The target was a Gcp-like domain-containing protein from the Patescibacteria group.

Target sequence: MKALAILAQDINRLTVGWVEDGGLVRETEFASGPESCLSSIDRFLKEQGRSIDEAEAVLVVNGPGAFTAIRASTTLANAIAFARSIPVHTAENPTRLPLRELVAAGAFRPGNGYAVPVYDRPPHITLPKRV

Starting minibinder sequence: KIRLKLKKFGGNEYEVNAVYEEKDENGNKKLAIFGFMFDTKTGELSLVQPLELWKKLSKEERKEVLKEVKEYLKEKGLEVKKIKDEDFKDFLKN

The predicted pose of the binder on its target:
Amino acid sequence: MKALAILAQDINRLTVGWVEDGGLVRETEFASGPESCLSSIDRFLKEQGRSIDEAEAVLVVNGPGAFTAIRASTTLANAIAFARSIPVHTAENPTRLPLRELVAAGAFRPGNGYAVPVYDRPPHITLPKRV
Amino acid sequence: KIRLKLKKFGGNEYEVNAVYEEKDENGNKKLAIFGFMFDTKTGELSLVQPLELWKKLSKEERKEVLKEVKEYLKEKGLEVKKIKDEDFKDFLKN
Repeated sequence: MKALAILAQDINRLTVGWVEDGGLVRETEFASGPESCLSSIDRFLKEQGRSIDEAEAVLVVNGPGAFTAIRASTTLANAIAFARSIPVHTAENPTRLPLRELVAAGAFRPGNGYAVPVYDRPPHITLPKRV
Repeated sequence: KIRLKLKKFGGNEYEVNAVYEEKDENGNKKLAIFGFMFDTKTGELSLVQPLELWKKLSKEERKEVLKEVKEYLKEKGLEVKKIKDEDFKDFLKN
């Protein structure tokens, strides 16, 4: 199974990967903010002579992480998957493992068929989030 | 021409994905993809990703996308009361 992987837990760092049959084939880290996530993915695929049409799933780290980075990357993963009619698999990454280790551990799971973001929580927070 | 999908995130938050076909300057088809967030408590719709593609749309194209998203949400029982995008705030005030 060929998959595009997206990991952006911080606002200035994006890792894009290509996975085949549960193995990480290639990854690239970009010094990209949330606004450049799509263009970084396009560049990653182009540099390898690949098309997003080859992907059979999108893998995304849905958190925890910085609000803007996690929301942007999960929303983009969901939108790509919807556009291509492919599933989204997610992994929570609280210990901030690199993408290679997440893939090797089989950490990405299908869940509800789309990514739901998990944001960073400071210690001693007892108040509900704004809803 | 706009494909839409609603996703519930939990609490009062929903995501709306929109997929829109357009042509590049050479006439080749390409897909524009967008993610919006809707807050049921405030009725606020906001663009999450990707802002760079959103800014490339004309004002008329942005209005059409937002109209389609609003109608889709209304069909789902969700009413948009304001849009965080500065270009469309006045569109919803009246």

All structures and outcomes here were computed predictions of the interface, and none was measured in a laboratory.

## Trial 1: G10L and Q49E

The binder's G10, on strand 1, had no lasting target contact. Its loop residue Q49 hydrogen-bonded to the backbone of target P34 and rested against target A72. With G10L and Q49E, predicted binding was weaker. L10 reached target V116, but binder F9 lost that contact, and E49 kept only A72. Glutamate cannot donate a hydrogen bond as glutamine does, which may have contributed.

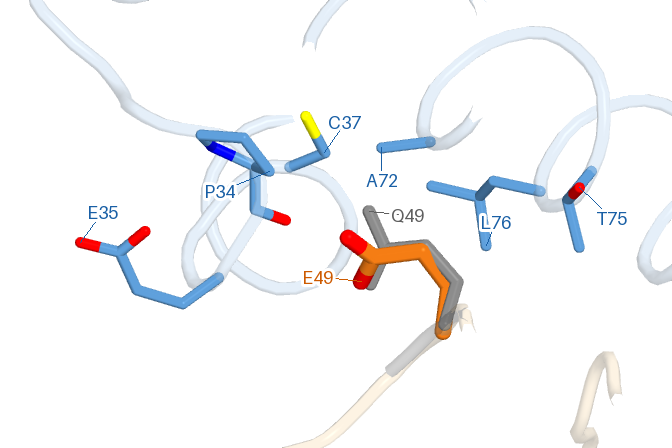
Q49E near target P34, E35, C37, A72, T75 and L76, with the old side chain gray, the new one orange and target residues blue. Throughout, dashed lines are the polar contacts of just the one model drawn; a bond that most other predictions lack is treated as absent in the text.

## Trial 2: R3K and E52M

Binder R3, on strand 1, lay against target F82 and hydrogen-bonded to the backbone of target A83. E52, on helix 1, grazed target E35, S36 and S39. The edited design came out behind in the prediction. K3 kept F82 but lost the hydrogen bond, while M52 only brushed E35 and S36. Arginine's longer reach may have suited that backbone better.

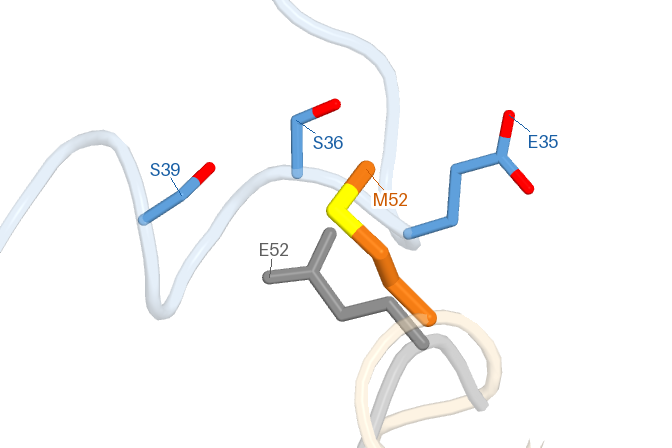
E52M beside target E35, S36 and S39.

## Trial 3: E15S and G35R

On binder strand 2, E15 touched and hydrogen-bonded to target T75 and N78. G35, on strand 3, just reached T75. Predicted affinity fell sharply, and the binder could not be placed reliably. Serine may have been too short to keep those bonds, or arginine too bulky beside the target helix.

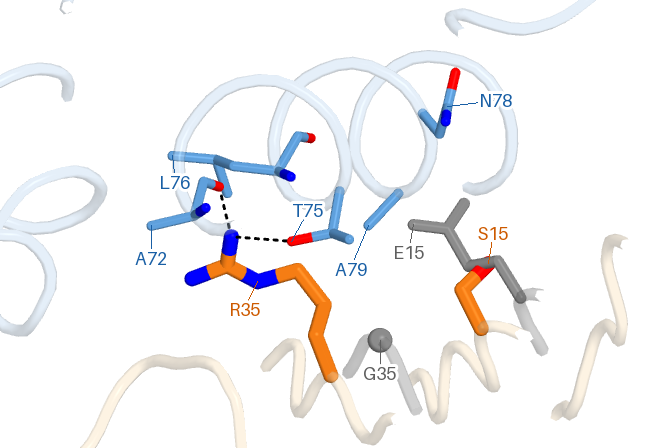
G35R and E15S with target A72, T75, L76, N78 and A79.

## Trial 4: K5R and F9K

Both edits lay on binder strand 1, where K5 touched target F82 and F9 sat against target Y114, V116 and P117. The pair was computed to be unfavorable. R5 kept F82. K9 touched P117 and hydrogen-bonded to the backbone of target A115, but left Y114 and V116. New contacts here and elsewhere apparently did not offset the loss of the ring and of binder E15's bond to target T75.

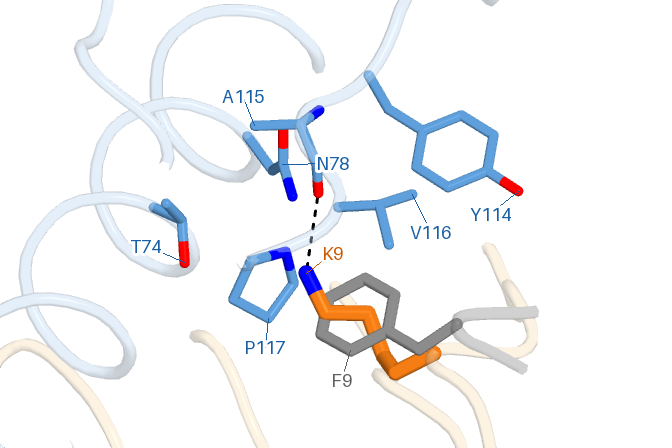
F9K among target N78, Y114, A115, V116 and P117.

## Trial 5: F9G and N17F

F9G removed the binder's ring from target Y114, V116 and P117. N17F replaced a strand 2 residue that touched target N78, A79 and F82. Predicted affinity fell. G9 held no lasting contact, and the binder shifted, with F17 meeting target T75, N78, A79 and Y114. Binder K8 lost its backbone hydrogen bond to Y114. Relocating the aromatic bulk probably changed how the sheet sat on the target.

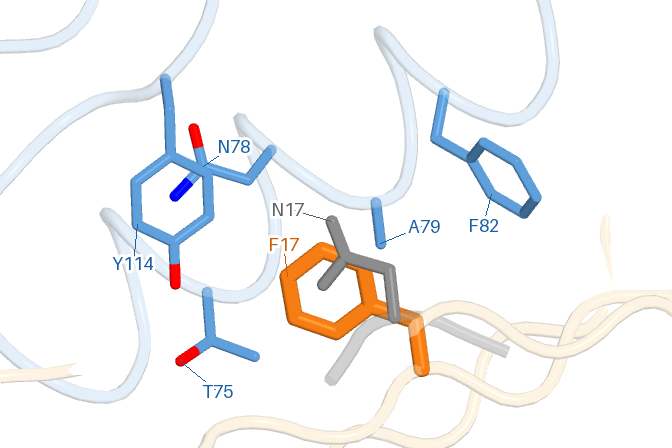
N17F with target T75, N78, A79, F82 and Y114.

## Trial 6: K8R and F34K

Binder K8, on strand 1, made a backbone hydrogen bond to target Y114, and F34, on strand 3, skimmed target A79. Predicted binding was weaker than for the parent sequence. No dependable arrangement emerged, leaving the cause unclear, though a charge at position 34 might have disturbed the binder's own packing.

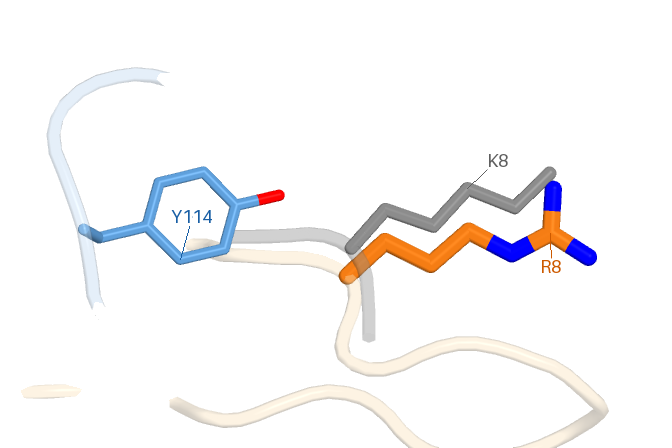
K8R next to target Y114.

## Trial 7: N12H and V19W

The binder's loop residue N12 had no consistent partner, while V19, on strand 2, nestled against target F82 and A83. The variant came out far behind in the prediction. Its position on the target was uncertain, perhaps because tryptophan overfilled the space that valine had occupied.

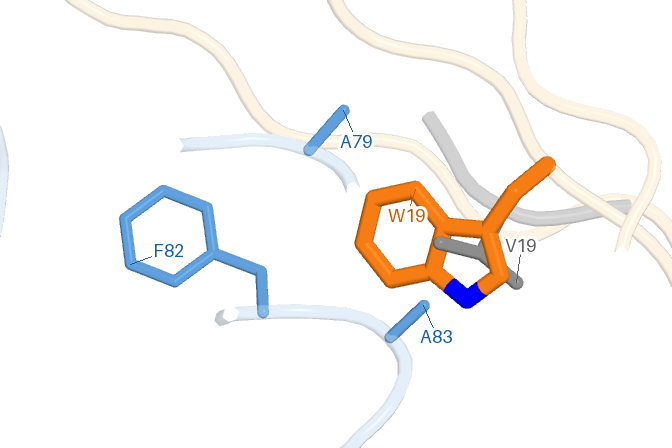
V19W with target A79, F82 and A83.

## Trial 8: G35T and E52N

Both binder residues made only glancing contact, G35 with target T75 and E52 with target E35, S36 and S39. The edits were computed to be strongly unfavorable, with no well-defined complex. As in trial 3, a side chain at position 35 may have crowded the target helix, although neither trial isolated that change.

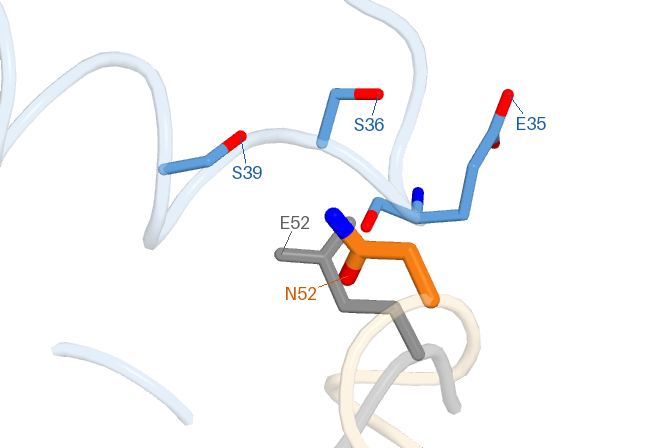
E52N beside target E35, S36 and S39.

## Trial 9: F9A and E13Q

Binder F9 covered target Y114, V116 and P117, and E13, on strand 2, formed a salt bridge with target R71. Predicted binding was much weaker, and no contacts could be trusted. The loss of the ring, the charge or both could have been responsible.

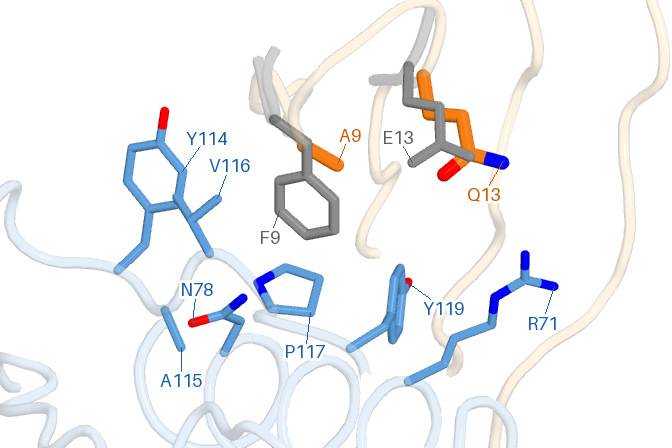
F9A and E13Q with target R71, Y114, V116, P117 and Y119.

## Trial 10: R3F and F9A

These edits changed both ends of binder strand 1, where R3 met target F82 and A83, and F9 met target Y114, V116 and P117. Predicted affinity fell steeply, and the binder found no settled position. Phenylalanine could not supply arginine's hydrogen bond, and alanine was probably too small to cover the target loop.

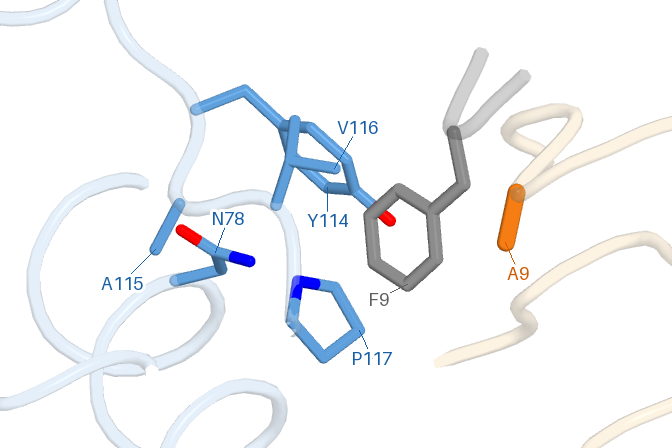
F9A among target N78, Y114, A115, V116 and P117.

## Trial 11: K7L and G10L

On binder strand 1, K7 lay against target N78 and Y114, and G10 had no regular contact. With leucine at both positions, predicted binding was much stronger, and this design became the parent sequence.

L7 kept the same partners, and L10 made no lasting contact. Elsewhere, binder F9 now touched target R71, binder E15 formed a salt bridge with R71, and binder E13 hydrogen-bonded to target Y119. Leucine may have fitted beside Y114 without the cost of burying a charge, and replacing glycine may have stiffened the strand. Neither edit was tried alone.

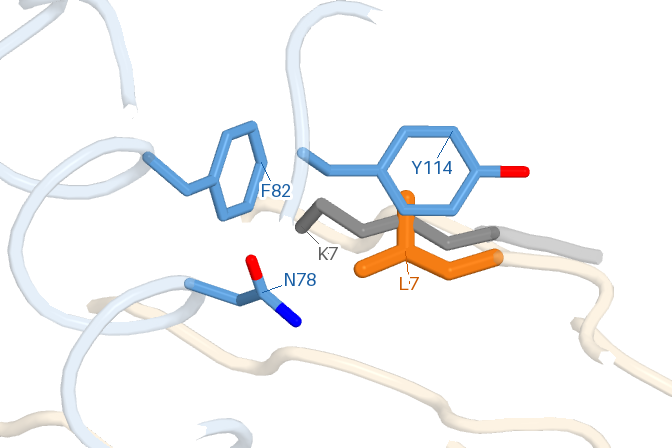
K7L with target N78, F82 and Y114.

## Trial 12: K5E and F91M

In the new parent sequence, K5 touched target F82, and F91, on helix 3, leaned on target F67 and R71. The variant came out behind in the prediction. E5 kept F82, but M91 had no stable partner. Binder N17 also left F82, and binder E13 lost its bond to target Y119. These losses may have outweighed new packing by binder L31 and I33.

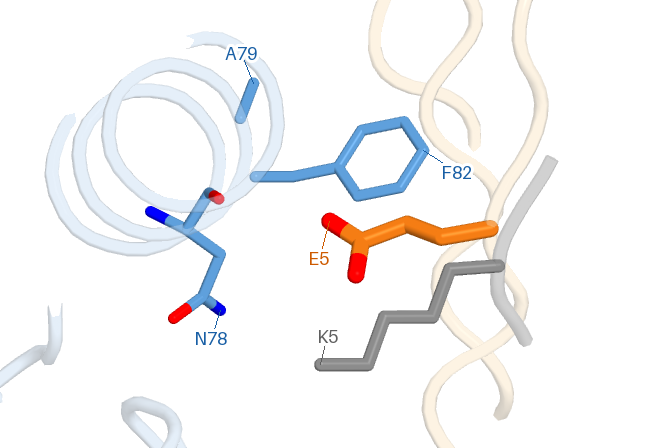
K5E near target N78, A79 and F82.

## Trial 13: L4I and E52D

Binder L4, on strand 1, brushed target F82, and E52 hydrogen-bonded to target S39. Predicted affinity fell. I4 behaved like leucine, while D52 kept S39, touched target S36 and made a backbone hydrogen bond with target E35. However, the contacts gained in trial 11 disappeared, which probably cost more than the local additions returned.

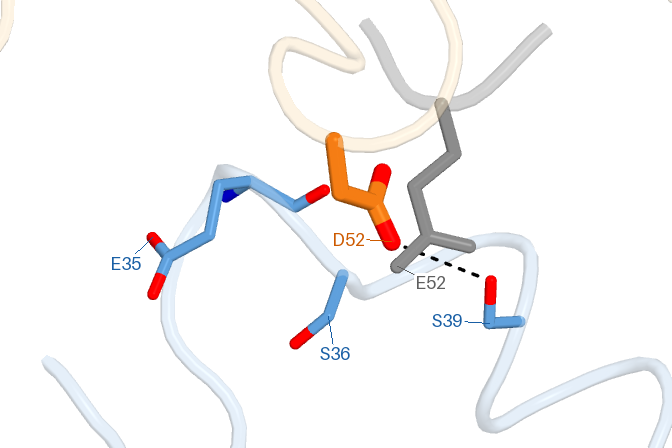
E52D beside target E35, S36 and S39.

## Trial 14: K8D and V19I

Binder K8 bonded through its backbone to target Y114, and V19 sat against target F82 and A83. This pair was computed to be highly unfavorable. D8 kept the bond, and I19 kept both partners while adding target A79, so the contacts did not explain the result. Aspartate's poor fit to strands was one possible cause.

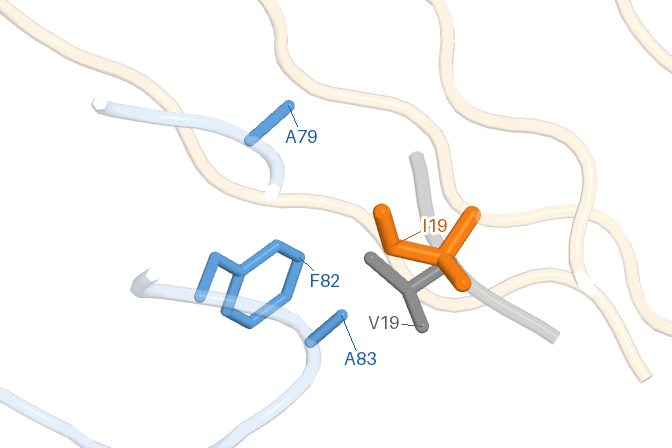
V19I with target A79, F82 and A83.

## Trial 15: R3L and K5I

Binder R3 and K5 both lay against target F82, and R3 also hydrogen-bonded to the backbone of target F82 and A83. Predicted binding was far weaker, with no reliable placement. Neither new side chain could donate a hydrogen bond, suggesting that this edge needed more than nonpolar contact.

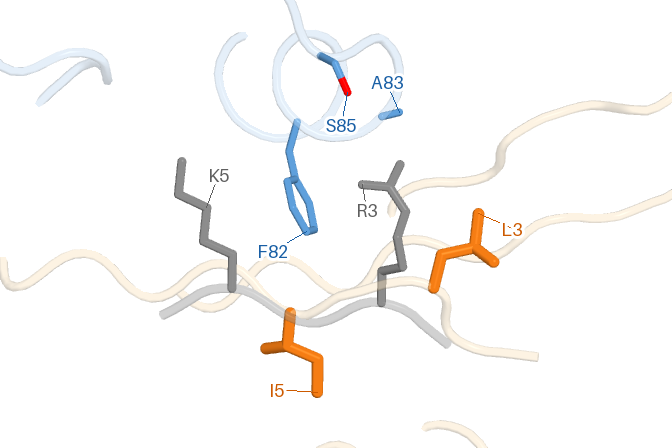
R3L and K5I, laid onto the parent sequence's pose, with target F82, A83 and S85.

## Trial 16: V48L and Q49S

In the binder loop, V48 touched target R71 and T75, while Q49 touched target A72 and bonded to the backbone of target P34. The prediction put this design behind the parent sequence. L48 kept its partners, and S49 met A72 and T75 but lost the P34 bond, probably for lack of reach. Binder M37 also lost contact with R71.

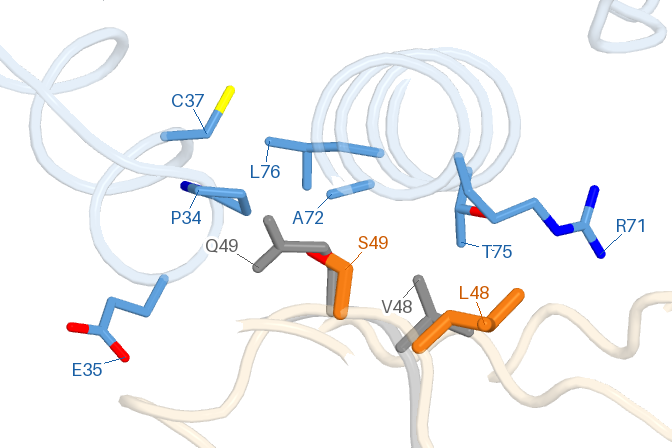
Q49S and V48L with target P34, R71, A72, T75 and L76.

## Trial 17: F91H and L92Y

On binder helix 3, F91 rested on target F67 and R71, and L92 on target E35. Predicted affinity rose, and both edits joined the parent sequence.

H91 only grazed target T68, while Y92 settled against target P34 and T68. Binder Q49 and P50 gained contact with target T75 and L76, respectively. Binder F9 and V48 left R71, and binder E13 lost its bond to target Y119. Tyrosine's broad ring and the reseated loop may have outweighed those losses, though the two edits were not separated.

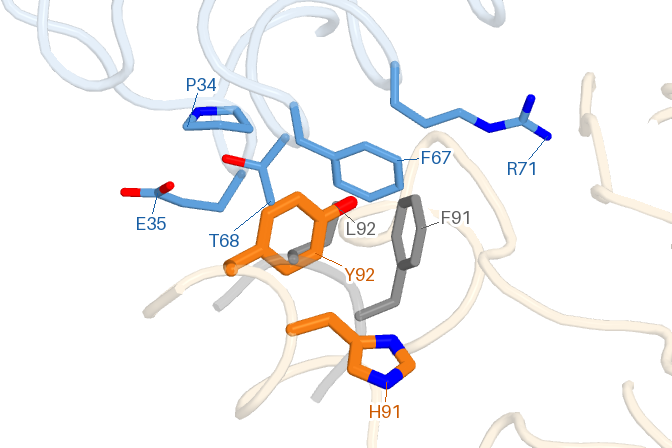
L92Y and F91H with target P34, E35, F67, T68 and R71.

## Trial 18: L7M and E13V

Binder L7 lay against target N78 and Y114, while E13 no longer had a regular partner. Predicted affinity fell a long way, and the complex was too uncertain to show why. Flexible methionine may have packed less well than leucine, or E13's charge may still have mattered near target R71.

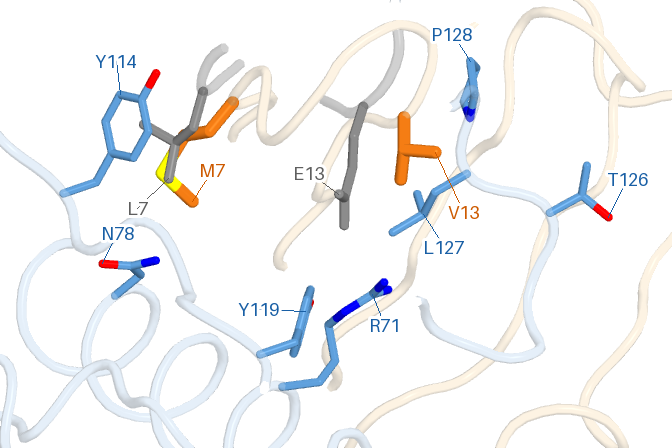
L7M and E13V with target R71, N78, Y114 and Y119.

## The final design

The best design came from trial 17 and carried K7L, G10L, F91H and L92Y. Its predicted binding was much stronger than that of the starting design, and its interface was modelled with confidence.

Final sequence: KIRLKLLKFLGNEYEVNAVYEEKDENGNKKLAIFGFMFDTKTGELSLVQPLELWKKLSKEERKEVLKEVKEYLKEKGLEVKKIKDEDFKDHYKN

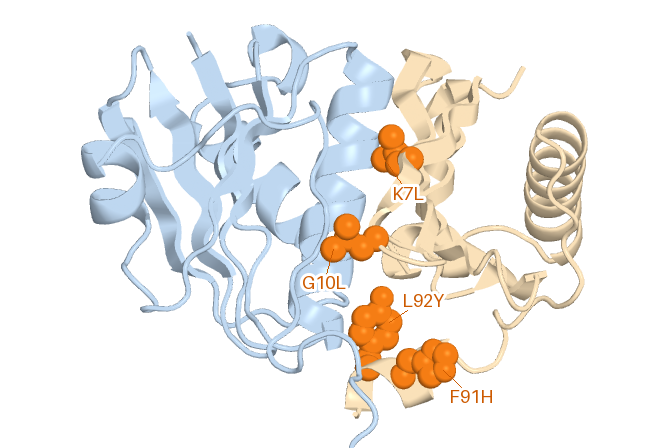
The whole final complex, with the target pale blue, the binder pale orange and the side chains changed from the start as orange spheres.

## What the predictions favored

The predictions favored a binder sheet lying across the target helix from R71 to A83 and reaching the target loop at Y114 to P117. Since edits came in pairs, preferences at single positions remained inferences. Near that loop, the favored binder had nonpolar L7 and L10, aromatic F9 and a backbone hydrogen bond from K8. Along the helix, it used acidic E15 against target R71, T75 and N78, compact N17 and V19 near target F82, and long, basic R3 and K5 beside the same ring.

On the other flank, binder Q49 met target A72 and T75, binder E52 hydrogen-bonded to target S39, and binder Y92, introduced with H91, covered target P34 and T68. Nonpolar binder I33, M37, L47, P50 and L53 added packing but were never varied.

The predictions disfavored designs that removed the binder's F9 ring, added bulk at G35, N17 or V19, or replaced the polar side chains of R3, E13, E15, Q49 or E52. Extra local contacts did not ensure stronger predicted binding, particularly when contacts elsewhere were lost.